The target is PTS sugar transporter subunit IIB from an Anaerolineae bacterium.

Target sequence: MAKKKIWVACGSAVASSTMATHTLKKMCEERGLDVEIEVVAYRDIGGKPTRPDLLISLAPGIDTSTYNNLKGIPVIMGLAFITGINKDHVMNEVEKVLKNGNEV

Starting binder: SERDEIREKIIKALIKAGIIMYEEEGVDDVEEIMDEMREILMLIAEEFGLSEEDEVEILKEAEKAFKKYIEKKKKKKKKKS

Predicted complex (target, then binder):
């Protein structure tokens, strides 16, 4: 199984990306998901020469559909990994997305 | 209530963010930490549709708890030295 790449997109709240990444990494390890997690600023997304398998967005008001290099990339809202609210449900969605990408 | 549980989880998340900045990132400026808490709360408030009243009260509680944590840590440091 190829290692999956997750981008965690952050705006200005640096501690929020740290918290989200920490929880996401731990929950991926608990489920046996082999992932590489990169924190990316929204302003930098369009200039990246690569694409992730999944984008975790921490800013619910920012529209990521405008980035051409994210076309077809699933986006999951990740504030659950900061608050703990519904984190298992959101992690189920992450797992589904990463496993569906394997089949393609 | 479910609303009270959500409120408490948000408060705990803000305190945890402040502790991470203090302990892991080495930020010693309380005002800088409070600015980060405000920014995180703004993101959460947008997702949950929190009222301005709720935001003020949540931030006030998180600030109080975080400052109590910092005072306790400084007291231990002074006692060791």

All structures and outcomes here were computed rather than measured, with each effect inferred by comparing predicted interfaces.

## Candidate 1: positions 36 and 46

Glu36→Tyr and Glu46→Thr, both in the binder's second helix, were together disfavored by the calculation. Glu36 had lain against the target's Ala13 and Ala15 and hydrogen-bonded to the backbone of Val14 and Ala15, whereas tyrosine kept only the Ala15 contact. Glu46 had met the target's Pro60 and bonded to its Gly61 backbone, but threonine found no stable partner. Losing carboxylates that accepted backbone hydrogen bonds probably hurt, though contacts also shifted elsewhere. The starting design remained the template, the best design so far and the base for further edits.

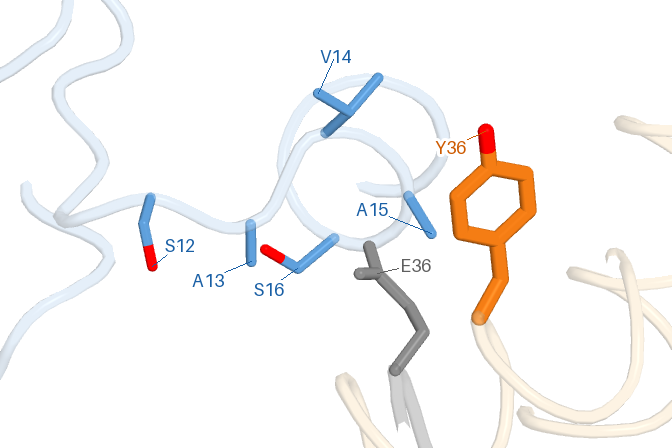
Glu36→Tyr beside target residues Ser12 to Ser16, with the old side chain in gray, the new one in orange and the target's residues in blue. In every panel, a dashed line is a polar contact in that particular model; only those that persist from model to model count as bonds in the text.

## Candidate 2: positions 9 and 36

The calculation strongly disfavored Lys9→Glu with Glu36→Val, and could not place this binder reliably. In the template, Lys9 in the first helix rested on the target's Ile85. Glutamate offers less hydrocarbon for such a contact, and valine cannot make the side-chain hydrogen bonds of Glu36. Either could have mattered.

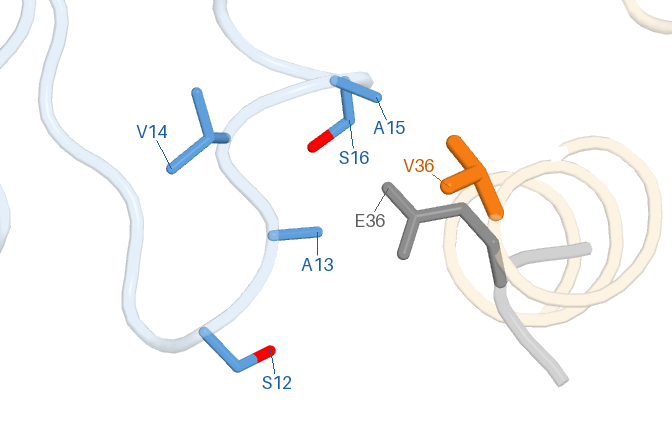
Glu36→Val near the target's Ser12, Ala13, Val14, Ala15 and Ser16.

## Candidate 3: position 9

On its own, Lys9→Thr was disfavored. Threonine still touched the target's Ile85, while the binder's Glu46 lost its contact with the target's Pro60. Lysine's long aliphatic stem may cover Ile85 better, and a β-branched residue is less comfortable in a helix, but the local contacts did not settle the cause.

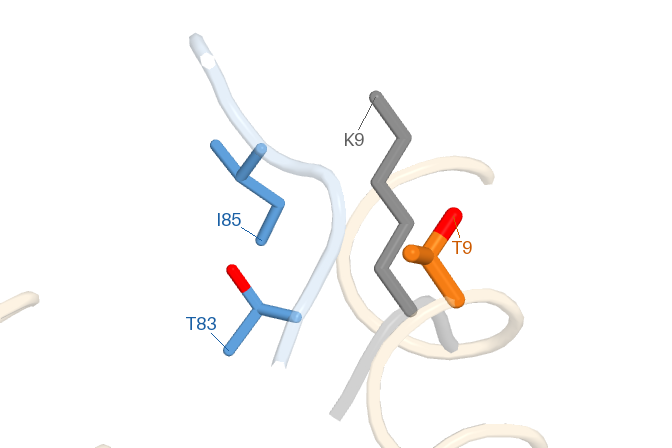
Lys9→Thr with the target's Thr83 and Ile85.

## Candidate 4: positions 46 and 47

Glu46→His and Glu47→Ile came next, and the calculation disfavored the pair. Both glutamates had leaned on the target's Pro60, with Glu46 also bonding to the Gly61 backbone and Glu47 reaching Leu79. The variant's position on the target was too uncertain to show what replaced those contacts, or which edit was responsible.

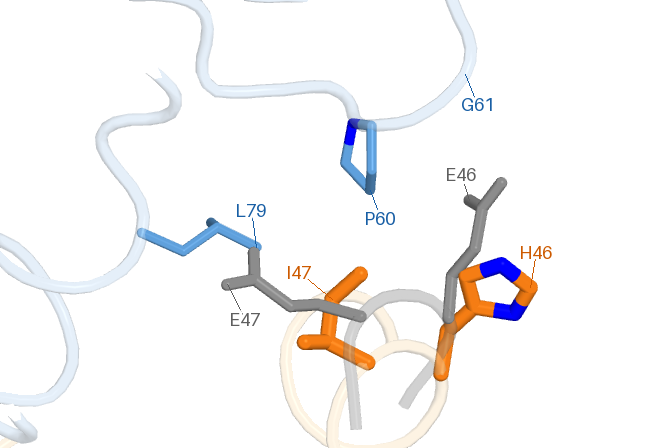
Glu46→His and Glu47→Ile near the target's Pro60, Gly61 and Leu79.

## Candidate 5: position 48

Phe48→Tyr, in the second helix, was favored by the calculation. Phenylalanine had simply sat against the target's Ile85. Tyrosine kept that contact, extended it to Thr83, and hydrogen-bonded to Thr83 and the backbone of Ala80. The added hydroxyl apparently satisfied polar groups beside a hydrophobic patch without giving up the ring. The binder's Ile10 also came onto Ile85, and its Glu36 traded interactions with the target's Ala15 for a backbone bond to the target's Ala13. This became the template.

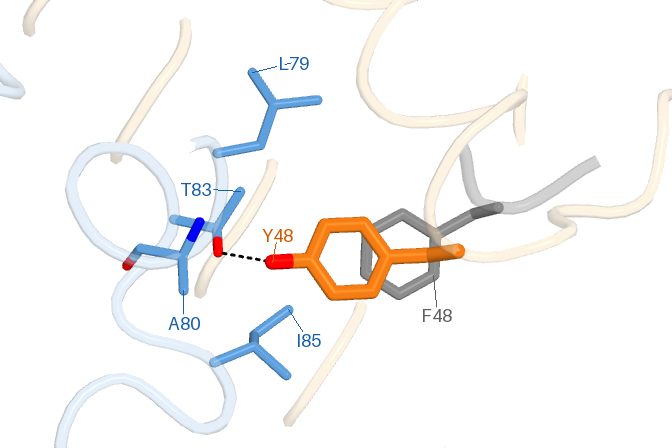
Phe48→Tyr among the target's Leu79, Ala80, Thr83 and Ile85.

## Candidate 6: positions 40 and 43

The calculation favored Ile40→Leu combined with Leu43→Asn, both in the second helix. Ile40 had pressed against the target's Ala13 and Ser16, while leucine only grazed Ser16, Leu79 and Ile82. Asparagine kept the contacts of Leu43 with the target's Ala59 and Pro60.

The gains appeared farther along, where the binder's Glu47 reached the target's Met77 and Tyr48 added a bond to the Ile85 backbone, although Glu36 lost its bond to the target's Ala13. The helix may have settled slightly differently, but neither edit could be credited alone. Both were carried into the new template.

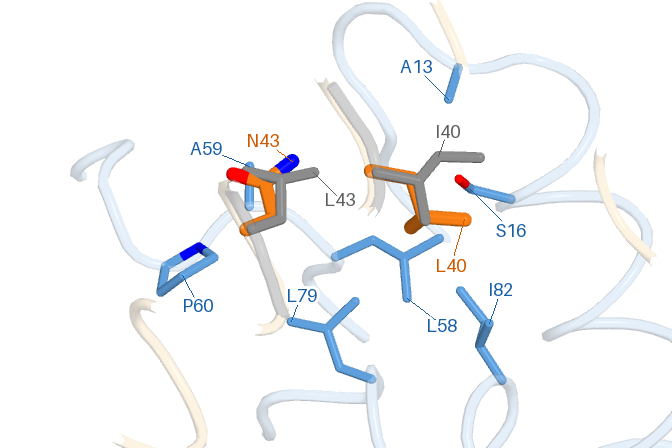
Ile40→Leu and Leu43→Asn with the target's Ala13, Ser16, Ala59, Pro60, Leu79 and Ile82.

## Candidate 7: positions 16 and 48

Lys16→Arg with Tyr48→Trp was disfavored. In the first helix, arginine met the target's Met19 just as lysine had. Tryptophan covered the target's Leu79, Thr83 and Ile85 but made none of tyrosine's hydrogen bonds. The likeliest reading was that a larger ring could not make up for the missing hydroxyl.

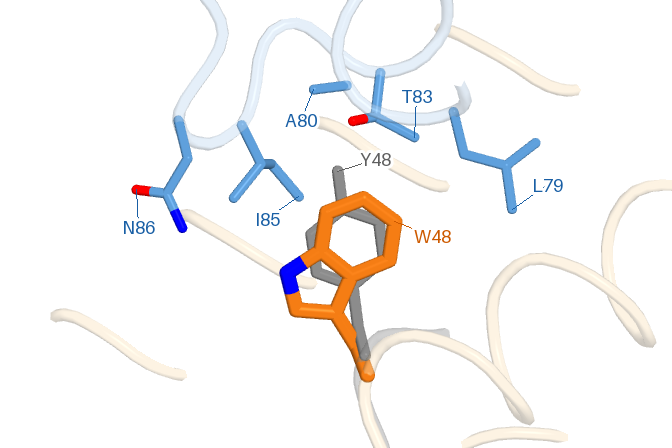
Tyr48→Trp beside the target's Leu79, Ala80, Thr83, Ile85 and Asn86.

## Candidate 8: positions 40 and 48

Pairing Leu40→Arg with Tyr48→Met gave a candidate that the calculation heavily disfavored. No dependable binding arrangement emerged. Judging from the template, arginine would bring a long, charged side chain close to the target's nonpolar Leu79 and Ile82, while methionine would remove both the ring and the hydroxyl that had engaged Thr83 and Ile85.

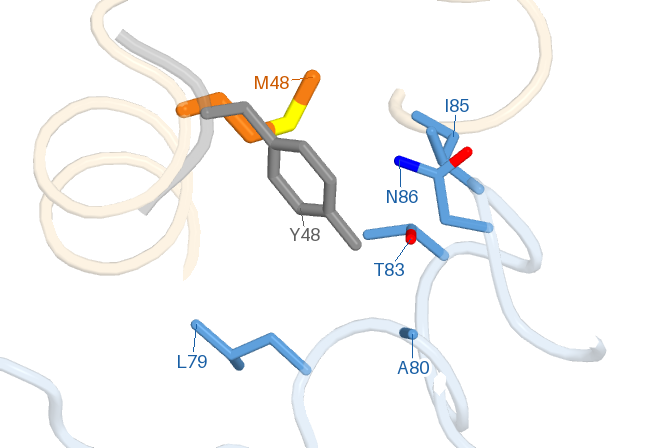
Tyr48→Met, laid onto the template's pose, near the target's Leu79, Ala80, Thr83 and Ile85.

## Candidate 9: position 17

Ala17→Leu, in the first helix, left the calculation essentially indifferent. Alanine had only brushed the target's Ala15 and Met19, and leucine made fuller contact with both and with Ser16. There was evidently room for a larger side chain, but filling it brought no predicted gain, so the template kept alanine.

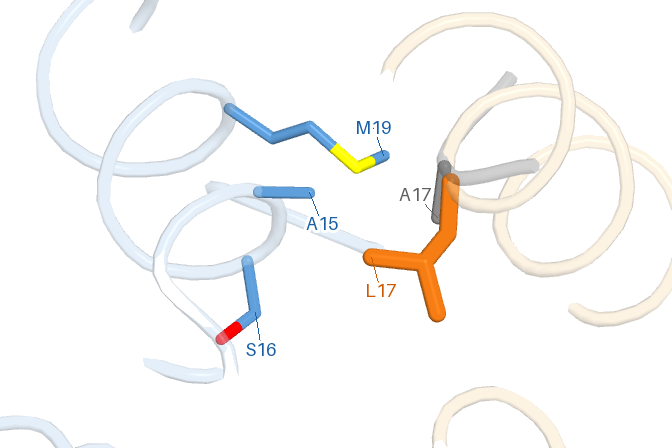
Ala17→Leu facing the target's Ala15, Ser16 and Met19.

## Candidate 10: positions 17 and 40

Ala17→Ser, together with the reversion Leu40→Ile, was disfavored by the calculation. Serine stayed as marginal to the target's Ala15 and Met19 as alanine had been. Isoleucine regained the target's Ala13 and Ser16, and the binder's Glu36 recovered its backbone bond to that alanine, so the added contacts did not explain the result. Both new residues are poorer helix formers than those they replaced, which may have contributed.

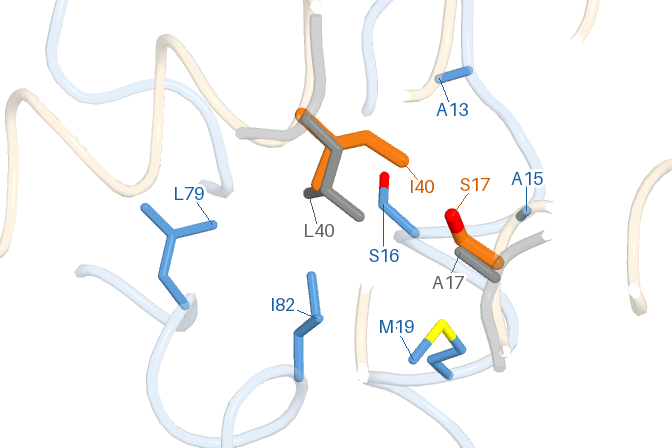
Leu40→Ile and Ala17→Ser with the target's Ala13, Ala15, Ser16, Met19, Leu79 and Ile82.

## Candidate 11: positions 13 and 39

The calculation strongly disfavored Ala13→Met with Glu39→Val. The binder's Ala13, in the first helix, had fitted against the target's Ile82, and methionine kept that contact while reaching Met19. In the second helix, Glu39 had hydrogen-bonded to the target's Ser12, whereas valine made no lasting contact. The lost bond was the visible cost, though methionine may also have crowded a spot suited to a methyl group.

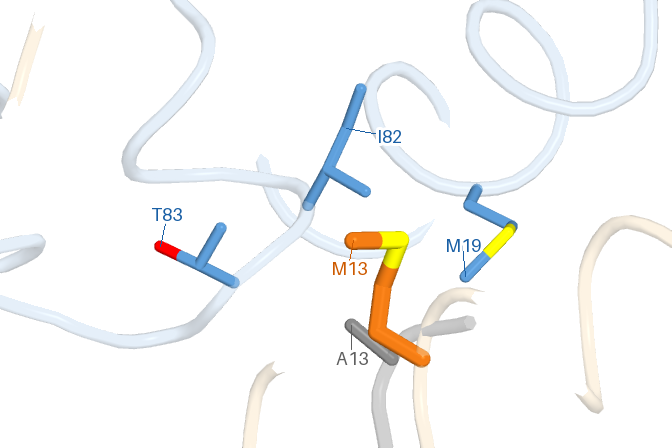
Ala13→Met beside the target's Met19, Ile82 and Thr83.

## Candidate 12: positions 13 and 48

Ala13→Gly and Tyr48→Asp were also disfavored by a wide margin. Glycine retained only a faint touch on the target's Met19 and Ile82. Aspartate scarcely reached the target's Ile85 and lost all of tyrosine's hydrogen bonds. Elsewhere, the binder's Glu47 left the target's Met77, and new contacts with the target's Thr18 did not compensate. Both edits stripped nonpolar surface from one hydrophobic stretch, which probably accounted for the drop.

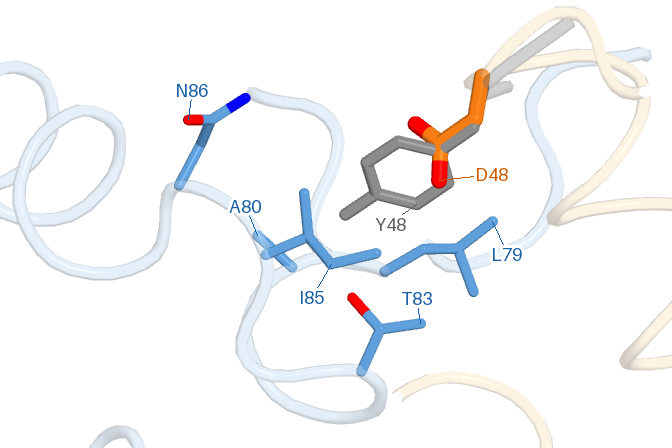
Tyr48→Asp near the target's Leu79, Ala80, Thr83 and Ile85.

## Candidate 13: positions 16 and 46

With Lys16→Arg and Glu46→Arg, the calculation showed no real preference, and the template stayed. The arginines preserved the contacts with the target's Met19 and Pro60, respectively. Tolerance of a charge reversal at position 46 suggested that the side chain's stem mattered more there than its tip. The result also pointed toward tryptophan as the liability in candidate 7, which shared Lys16→Arg.

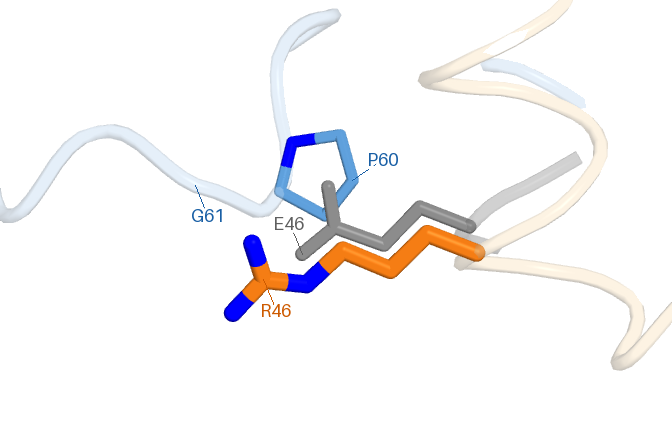
Glu46→Arg beside the target's Pro60 and Gly61.

## Candidate 14: positions 6 and 36

Ile6→Met plus Glu36→Asp was neither favored nor disfavored. Near the start of the first helix, methionine took over isoleucine's contact with the target's Ile85, exchanging one hydrophobic side chain for another. Aspartate kept both the charge and the contact with the target's Ala13. The binder's Leu40 moved onto the target's Ser16 without evident benefit, and neither edit was retained.

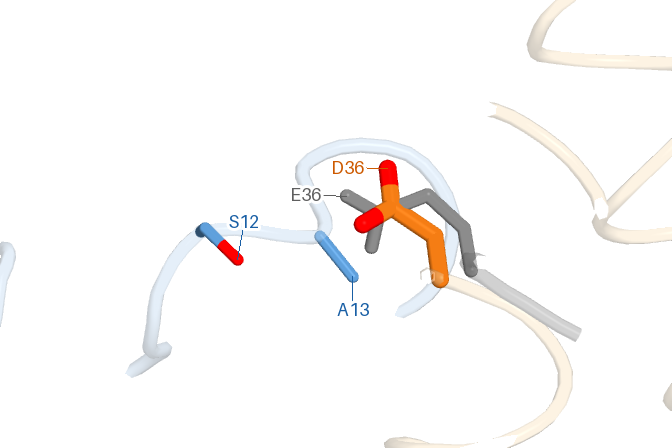
Glu36→Asp next to the target's Ser12 and Ala13.

## Candidate 15: positions 10 and 46

Ile10→Leu with Glu46→Asp was sharply disfavored by the calculation. Leucine, in the first helix, kept the contact with the target's Ile85 and added Thr83. Aspartate, a methylene shorter than glutamate, all but lost the target's Pro60. Poorer coverage of the proline was a plausible cost, but seemed a small change for so large an effect, and an awkward fit of leucine could not be excluded.

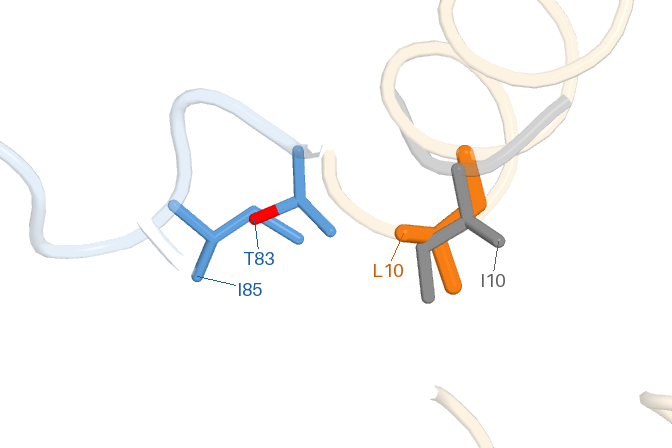
Ile10→Leu with the target's Thr83 and Ile85.

## Candidate 16: positions 16 and 17

The calculation strongly disfavored the adjacent edits Lys16→Pro and Ala17→Gly. Proline hardly reached the target's Met19, where lysine had rested, and glycine remained peripheral to Ala15 and Met19. Proline lacks the amide hydrogen a helix needs and glycine loosens the backbone, so the pair probably destabilized the first helix as well.

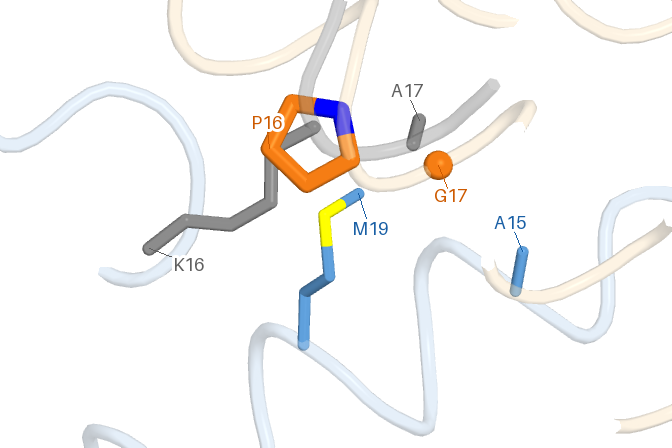
Lys16→Pro and Ala17→Gly opposite the target's Ala15 and Met19.

## Candidate 17: position 36

Tested alone, Glu36→Asp made no appreciable difference to the calculation. The shorter side chain only skimmed the target's Ala13, which glutamate had contacted more fully. That contact seemed to contribute little in this template, at least with the carboxylate preserved, and Glu36 stayed.

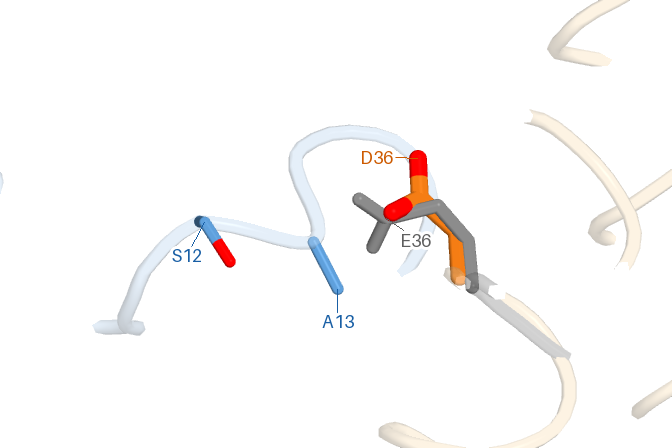
Glu36→Asp with the target's Ser12 and Ala13.

## Candidate 18: positions 13 and 40

Ala13→Arg with Leu40→Phe was heavily disfavored, and the predicted placement of the binder was unreliable. In the template, both positions faced the target's Ile82, the alanine closely and the leucine loosely. Enlarging both, and charging one, may have kept the helices from seating, though the two effects could not be separated.

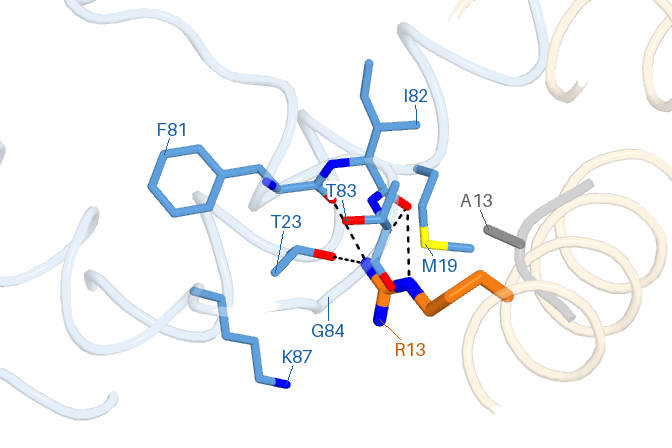
Ala13→Arg near the target's Met19, Thr23, Phe81, Ile82 and Thr83.

## Candidate 19: positions 46 and 47

Glu46→Ile with Glu47→Tyr was favored by the calculation. The partners stayed the same, with isoleucine against the target's Pro60 and tyrosine against Met77 and Leu79. These nonpolar residues presumably suited a branched hydrocarbon and an aromatic ring better than carboxylates, which are costly to take out of water. The binder's Leu40 gained contact with the target's Ser16, while Tyr48 gave up its bond to the Ala80 backbone. Both edits were kept, their separate shares unknown.

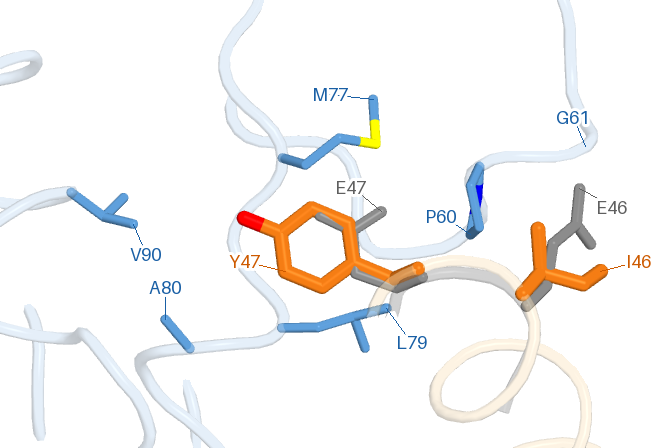
Glu46→Ile and Glu47→Tyr with the target's Pro60, Gly61, Met77, Leu79, Ala80 and Val90.

## The resulting design

Candidate 19 was the best overall, carrying Ile40→Leu, Leu43→Asn, Glu46→Ile, Glu47→Tyr and Phe48→Tyr. The calculation favored it strongly over the starting design and predicted its interface with confidence.

Final binder: SERDEIREKIIKALIKAGIIMYEEEGVDDVEEIMDEMRELLMNIAIYYGLSEEDEVEILKEAEKAFKKYIEKKKKKKKKKS

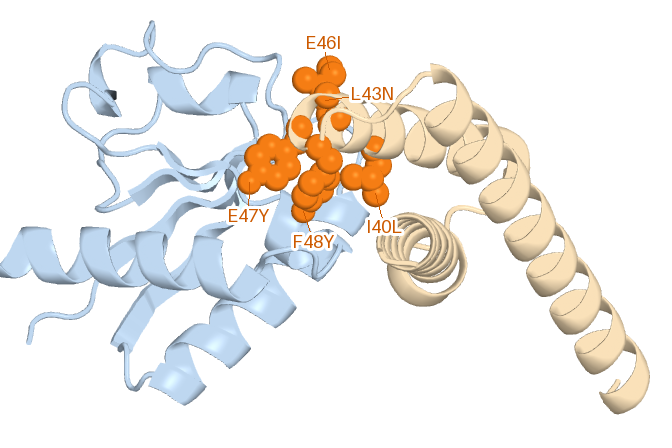
The whole final complex, with the target in pale blue, the binder in pale orange and the side chains that differ from the start as orange spheres.

## What the target wants

The predictions favored a binder that covered the target's hydrophobic stretch from Met77 to Ile85. The clearest preference was for tyrosine at binder position 48, with its ring against the target's Thr83 and Ile85 and its hydroxyl available for hydrogen bonds. Around it, the binder's Ile6, Ile10 and the stem of Lys9 met Ile85, and Ile44 met Thr83. Isoleucine at 46 with tyrosine at 47 suited the target's Pro60, Met77 and Leu79, while leucine at 40 with asparagine at 43 was favored facing Ser16, Ile82, Ala59 and Pro60.

The target's Ser12 to Ala15 segment appeared to want hydrogen-bond partners, supplied in the final model by the binder's Glu25, Glu36 and Glu39, with aspartate tolerated at 36. Lysine or arginine served at binder position 16 against the target's Met19. Alanine was the safest choice at binder position 13, against Ile82, although every alternative was tested alongside another edit.

The predictions argued against threonine at binder position 9 and, less directly because the edits came in pairs, against replacing Tyr48, removing the carboxylates at 36 or 39, putting arginine or phenylalanine at 40, shortening 46 to aspartate, or placing proline or glycine in the first helix. Extra contact alone, as with leucine at 17, was not enough to be favored.